# Reshaping a nanobody against a MoaD/ThiS family protein

The starting design is a 117-residue nanobody modelled against the strands and adjoining loops of its target, a MoaD/ThiS family protein from Chloroflexota. All structures and outcomes here are computed predictions about the interface, not measurements.

Target sequence: MSEITVSISYFNILASYAGTRKVEVSLPEGATLRHVVEHLDKNASQQLHQVLFQKGEFSKYIKIFLNQQLVGEGRLETPLKNGDEMMIFPAIAGG

Starting design: EVQLVESGGGLVQTGGSLRLSCTASGSLSSLLFMGWYRQVPGTQYELVAGIFLSGNTNYEDSVKGRFTISRDNAKNTLYLQMNSLKPEDTGMYYCAGIDRGGDLYSWGQGTQVTVSS

Numbering runs sequentially along each chain, without an antibody scheme. The binder's L32 and F33 in CDR1, F52 in CDR2 and I98 in CDR3 cover a hydrophobic patch formed by target F11, F65, M87 and F89. On one side, binder S54 and N58 hydrogen-bond to the loop carrying target Q68 and L70. On another, the backbone of binder G101 and G102 meets target R21 and N12. The framework lies against the target's tail around I92, and binder D61 forms a salt bridge with target R75.

## Trial 1: F52→N/G102→S

Given F52→N/G102→S, the variant is expected to fall far short of the starting design in binding the target. Binder F52 rests on target F65, Q68, M87 and F89, a surface that a small, polar asparagine would probably cover poorly, while G102 shares a backbone hydrogen bond with target N12. The variant cannot be placed reliably, and neither substitution can be singled out. The start remains the running best.

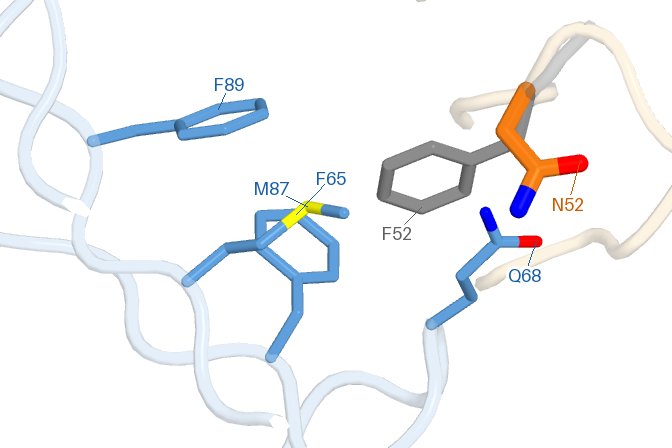
F52→N laid onto the earlier pose, with the old side chain gray, the new one orange and target F65, Q68, M87 and F89 blue. Dashes in these pictures mark polar contacts in a single prediction; the text goes by what most predictions agree on, which may be fewer bonds.

## Trial 2: S29→T/M34→V

Grafting S29→T/M34→V onto the running best improves its predicted grip on the target. Neither CDR1 position makes lasting contact with the target before or after, so the contacts do not explain the gain. The new β-branched side chains may help settle the loop. Both substitutions are carried forward.

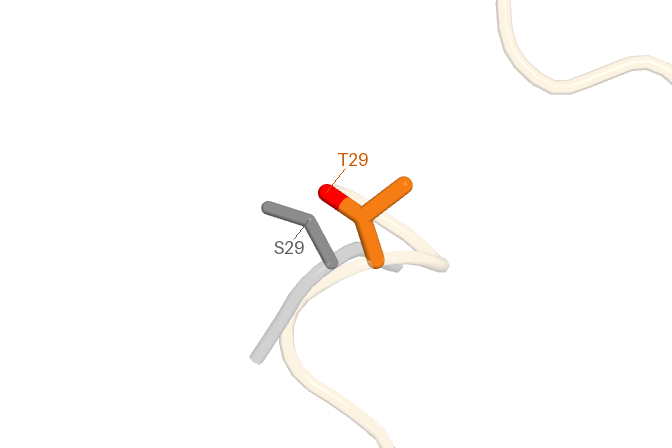
S29→T, with no target residue near enough to be drawn.

## Trial 3: F33→L/N58→T

Should F33→L/N58→T be made, recognition of the target is predicted to deteriorate sharply. Binder F33 lies against target F65 and F89, while N58 touches target F65 and L70 and hydrogen-bonds to the backbone of Q68 and L70. The variant has no dependable placement, and either substitution could be responsible. The pair is discarded.

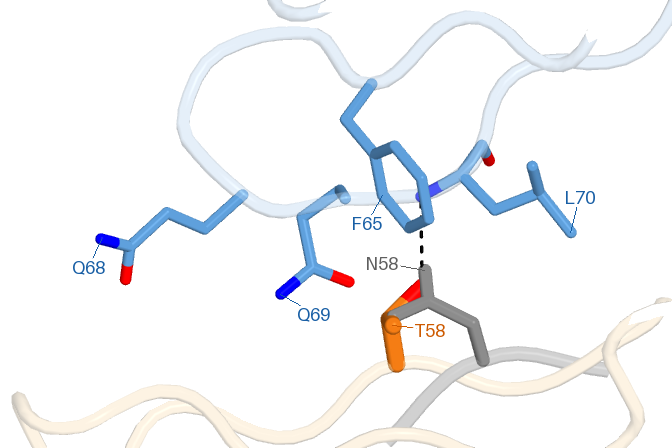
N58→T beside target F65, Q68, Q69 and L70.

## Trial 4: G102→L

Given G102→L, the variant is expected to bind far less well than the running best. Leucine reaches target F11, and binder L47 and L104 gain contacts with target F65 and N12, respectively. However, the backbone hydrogen bond from position 102 to target N12 disappears. Glycine probably permits a close approach that added hydrophobic contact cannot replace, and it is retained.

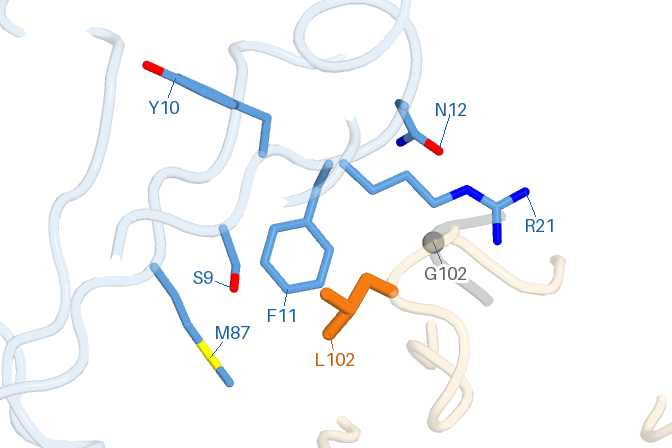
G102→L among target residues including F11, N12, R21 and M87.

## Trial 5: F33→L/F52→T

Grafting F33→L/F52→T onto the running best greatly loosens its predicted grip. Both original rings meet target F65 and F89, and binder F52 also covers target Q68 and M87. No trustworthy pose emerges for the variant, plausibly because the smaller side chains leave too much of this patch uncovered. Neither substitution is kept.

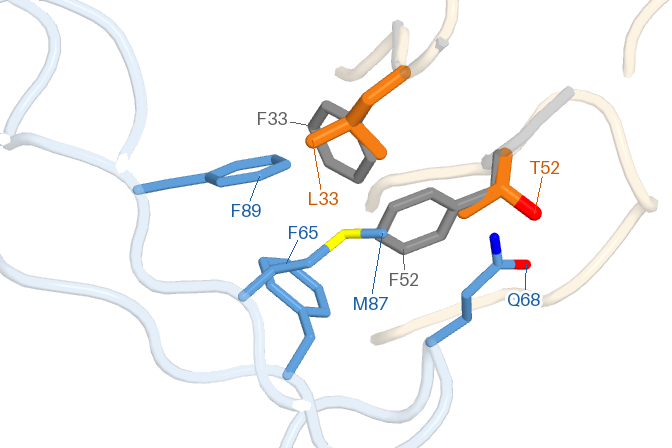
F33→L/F52→T laid onto the earlier pose, with target F65, Q68, M87 and F89.

## Trial 6: F33→L/T57→A

Should F33→L/T57→A be made, recognition is expected to deteriorate greatly. Leucine still touches target F65 and F89, while alanine gives up threonine's faint contact with target Q69. Elsewhere, binder F52 parts from target F89, and binder W107 from target A93. The nanobody may sit differently, though the trial cannot say which substitution causes this. Both are dropped.

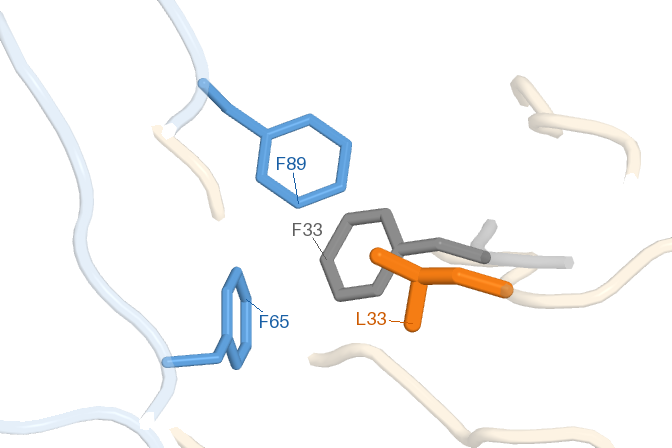
F33→L against target F65 and F89.

## Trial 7: L104→N

Given L104→N, the variant is expected to surpass the running best in binding the target. Leucine's contact with target I92 is lost, and asparagine only grazes target N12. The gains appear next door: binder D103 forms a backbone hydrogen bond to target N12 and a salt bridge with target R21, and binder Y105 settles against N12. A polar residue at 104 may let CDR3 present its neighbours more favorably. This variant becomes the running best.

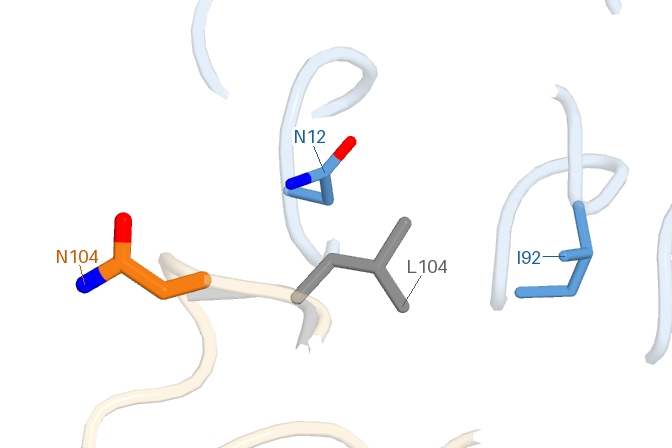
L104→N near target N12 and I92.

## Trial 8: F33→L

Grafting F33→L alone onto the running best loosens its predicted grip. Leucine retains target F65 and F89 as partners and binder L47 gains contact with F65, but binder Y105 loses target P90. Hydrophobicity alone seems insufficient at position 33, where a flat ring probably fits the target's phenylalanines better than a branched chain. F33 stays.

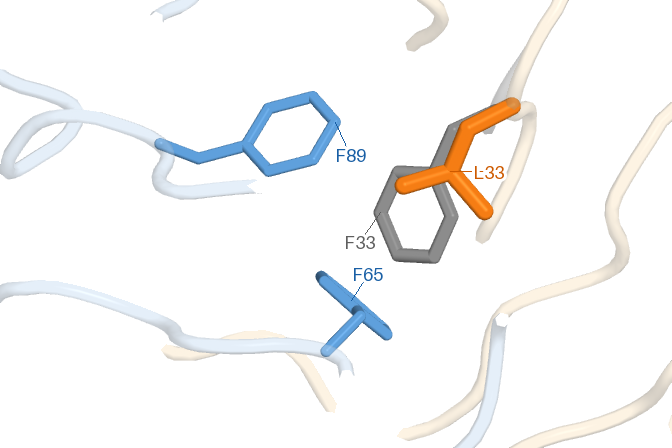
F33→L beside target F65 and F89.

## Trial 9: G102→W

Should G102→W be made, predicted recognition deteriorates severely. Tryptophan spreads over target F11, A15 and R21, but the backbone bond to target N12 is lost, as is that from binder G101 to target R21. As with leucine, bulk appears to gain surface contact by displacing the loop's backbone. The substitution is rejected.

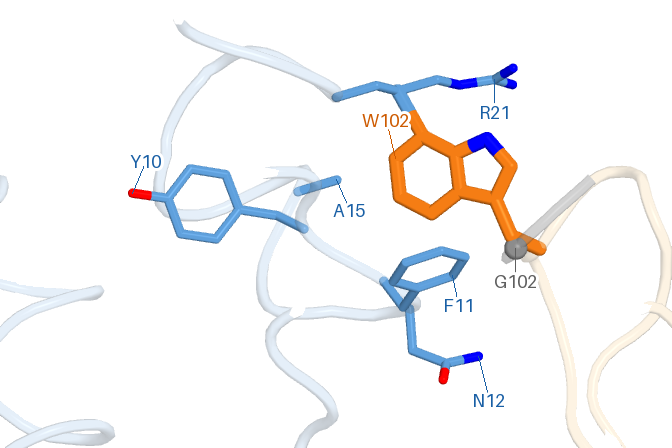
G102→W with target Y10, F11, N12, A15 and R21.

## Trial 10: L32→I/D103→H

Given L32→I/D103→H, predicted binding falls far short of the running best. Binder L32 rests on target F11, whereas isoleucine only brushes F11 and M87. Histidine lacks aspartate's negative charge, and position 103 loses both its salt bridge with target R21 and its backbone bond to target N12.

Binder N104 gains a hydrogen bond to target N12, but binder Y105 leaves target N12 and P90, and the bridge from binder D61 to target R75 breaks. The cost cannot be divided between the substitutions, and neither is kept.

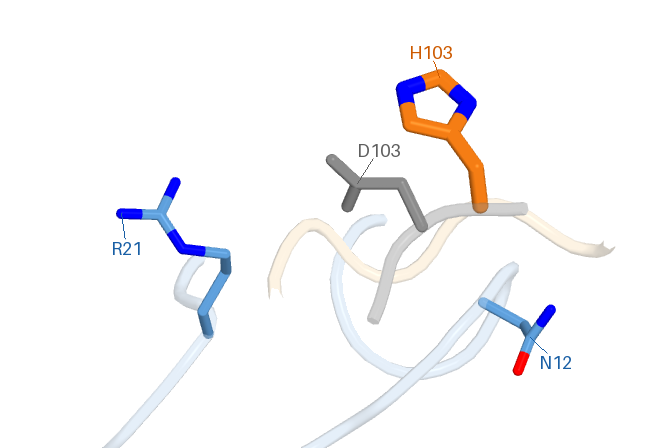
D103→H near target N12 and R21.

## Trial 11: F52→Q

Grafting F52→Q onto the running best greatly weakens its computed hold on the target. Phenylalanine covers target F65, Q68 and M87, whereas the glutamine variant finds no reliable pose. This isolated change suggests that a flexible amide cannot replace a ring on this largely nonpolar surface, consistent with the paired trials of asparagine and threonine. F52 stays.

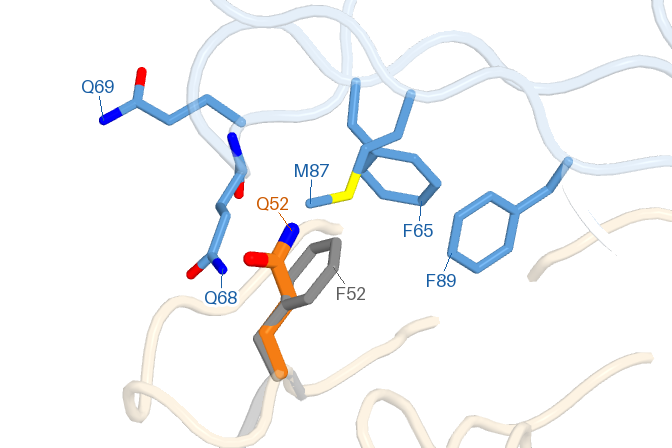
F52→Q laid onto the earlier pose, with target F65, Q68, Q69, M87 and F89.

## Trial 12: N58→T

Should N58→T be made alone, recognition is predicted to deteriorate sharply. Asparagine lies along target F65, Q69 and L70 and hydrogen-bonds to the backbone of Q68 and L70. Threonine is also polar, but it is shorter and branched, and probably cannot reproduce the amide's geometry. The variant's placement is too uncertain to confirm this. N58 is retained.

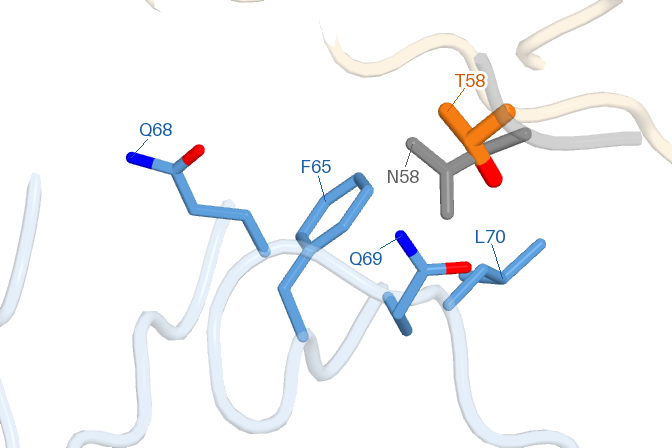
N58→T with target F65, Q68, Q69 and L70.

## Trial 13: L32→Y

Given L32→Y, the variant is expected to bind better than the running best. Tyrosine preserves the contact with target F11, extends to target M87 and hydrogen-bonds to target Q68. Binder I98 also gains contact with target N12. A ring tipped with a hydroxyl seems well suited to this boundary between the hydrophobic patch and a polar loop. The substitution is carried forward.

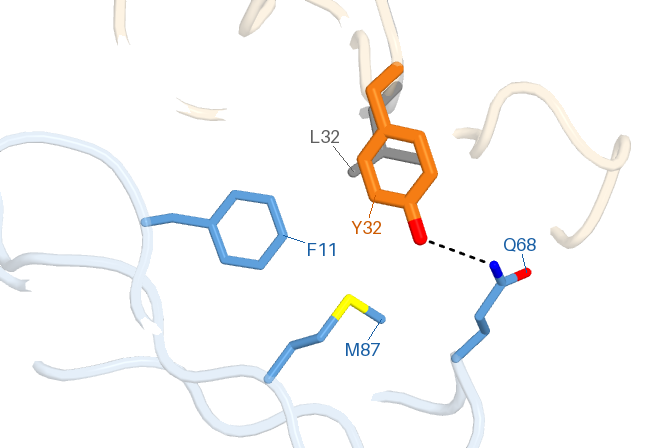
L32→Y beside target F11, Q68 and M87.

## Trial 14: Y105→N

Grafting Y105→N onto the running best greatly loosens its modelled grip. Tyrosine lies across target N12, P90 and I92, while asparagine makes no persistent contact. Although binder N104 gains hydrogen bonds to target N12, binder I98 loses its contact there, and the backbone bonds from G102 to target R21 and from D103 to target N12 vanish. The ring may therefore brace CDR3 as well as cover the target. Y105 stays.

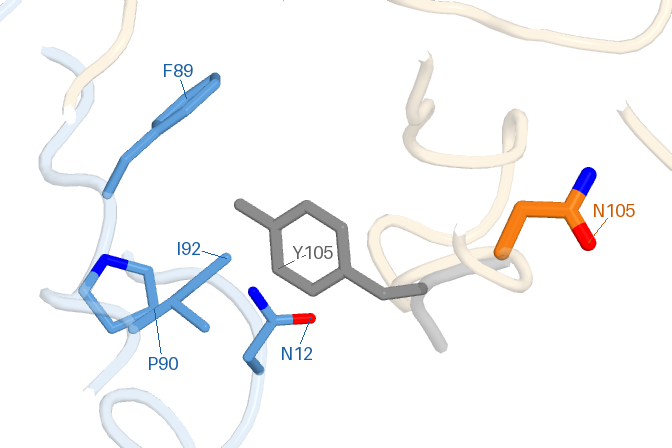
Y105→N near target N12, F89, P90 and I92.

## Trial 15: G101→L

Should G101→L be made, recognition is expected to deteriorate. Leucine keeps the backbone hydrogen bond to target R21 but adds no contact of its own. Binder F52 regains target F89, while binder I98 loses target N12 and binder G102 loses its bond to target R21. The side chain probably disturbs the loop for little return, and it is not adopted.

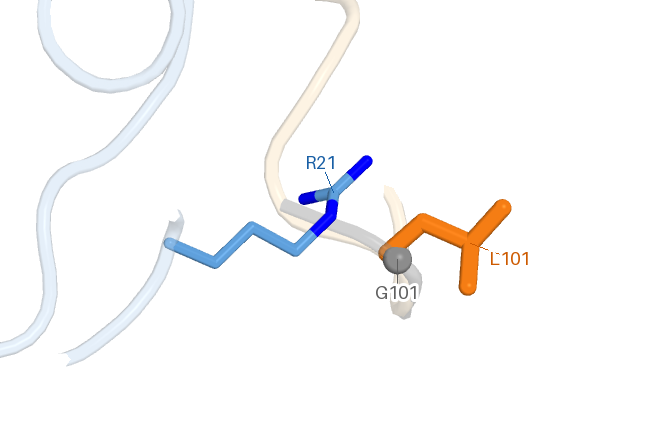
G101→L beside target R21.

## Trial 16: G102→E/D103→E

Given G102→E/D103→E, the variant is expected to fall far below the running best in binding. Binder E102 merely skims target N12, without glycine's backbone bonds to target N12 and R21, and binder I98 also loses N12. E103 keeps its backbone bond to target N12 but forms no salt bridge with R21. Conserving charge thus does not guarantee the pairing, whether the longer side chain or the altered neighbour is responsible. The pair is discarded.

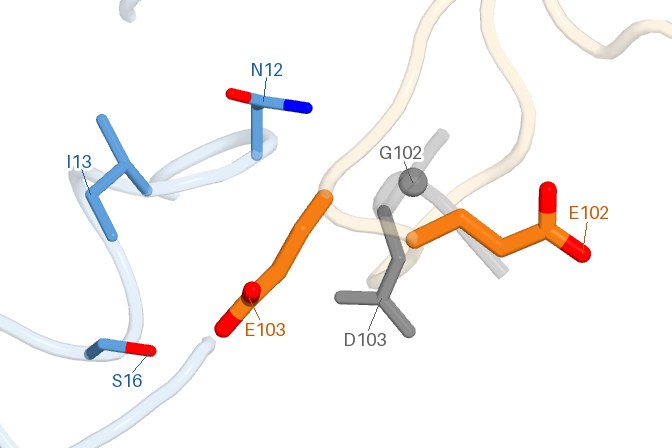
G102→E/D103→E, with the old binder laid onto the new pose near target N12, I13 and S16.

## Trial 17: Y32→I/G102→M

Grafting Y32→I/G102→M onto the running best greatly loosens its predicted grip. Isoleucine gives up tyrosine's contacts with target F11, M87 and Q68. Methionine touches target F11 and preserves the backbone bond to target N12, though not that to R21. Binder I98 and Y105 lose target N12 and P90, respectively. Keeping the N12 bond is evidently not enough in this combination, and neither substitution is retained.

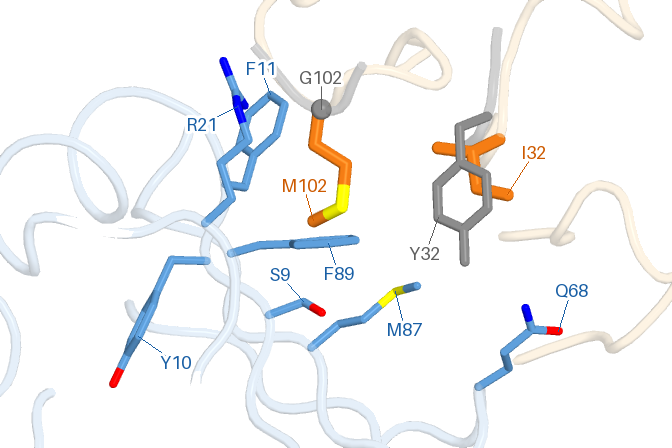
Y32→I/G102→M among target residues including F11, R21, Q68, M87 and F89.

## Trial 18: Y105→D

Should Y105→D be made, predicted recognition deteriorates greatly. Aspartate only grazes target N12 and no longer reaches P90 or I92. As with asparagine, binder I98 and D103 lose interactions with target N12, and binder G102 with target R21. A new salt bridge between binder E60 and target K63 does not compensate. Both small polar replacements point to a need for the ring's broad surface, and Y105 stays.

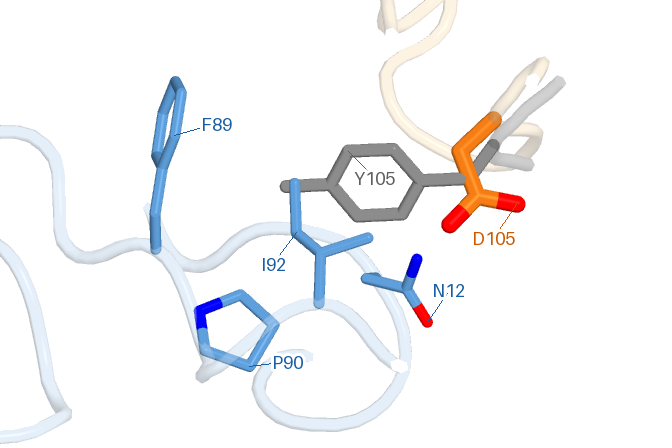
Y105→D near target N12, F89, P90 and I92.

## The final design: S29→T/L32→Y/M34→V/L104→N

The overall best is the design from trial 13. Its interface is modelled with confidence, and it is predicted to bind far better than the start.

Final design: EVQLVESGGGLVQTGGSLRLSCTASGSLTSLYFVGWYRQVPGTQYELVAGIFLSGNTNYEDSVKGRFTISRDNAKNTLYLQMNSLKPEDTGMYYCAGIDRGGDNYSWGQGTQVTVSS

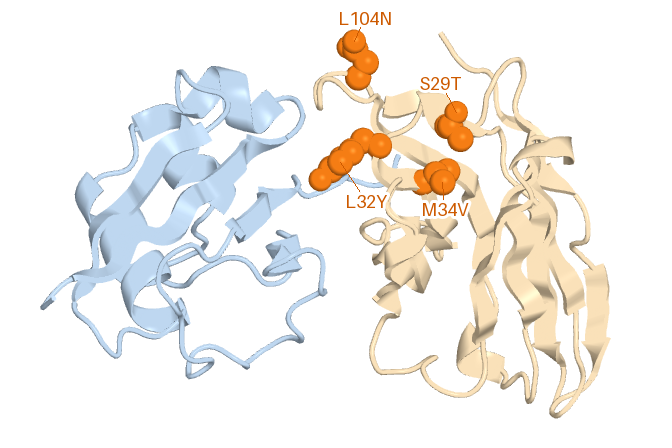
The whole final complex, with the target pale blue, the binder pale orange and the side chains that differ from the start as orange spheres.

## What this target wants from a binder

The predictions favor aromatic cover for target F11, F65, M87 and F89: phenylalanine at binder positions 33 and 52, and tyrosine at 32, where it also hydrogen-bonds to target Q68. Around this core they favor binder N58 for bonding to the backbone of target Q68 and L70, and binder Y105 for spanning target N12, P90 and I92.

Near target N12 and R21, the favored CDR3 works largely through its backbone, with glycines at 101 and 102. Asparagine is preferred to leucine at 104, apparently because it helps its neighbours engage. Binder D103 supplies a salt bridge, though its contribution is never isolated, and T29 and V34 are supported only as a pair. Framework contacts with the target's tail and R75 persist but are not directly tested.

The predictions argue against replacing the interface rings with smaller or polar side chains, shortening N58 to threonine, or adding bulk at 101 and especially 102. New hydrophobic contact appears to be a poor trade when it costs CDR3 its backbone hydrogen bonds.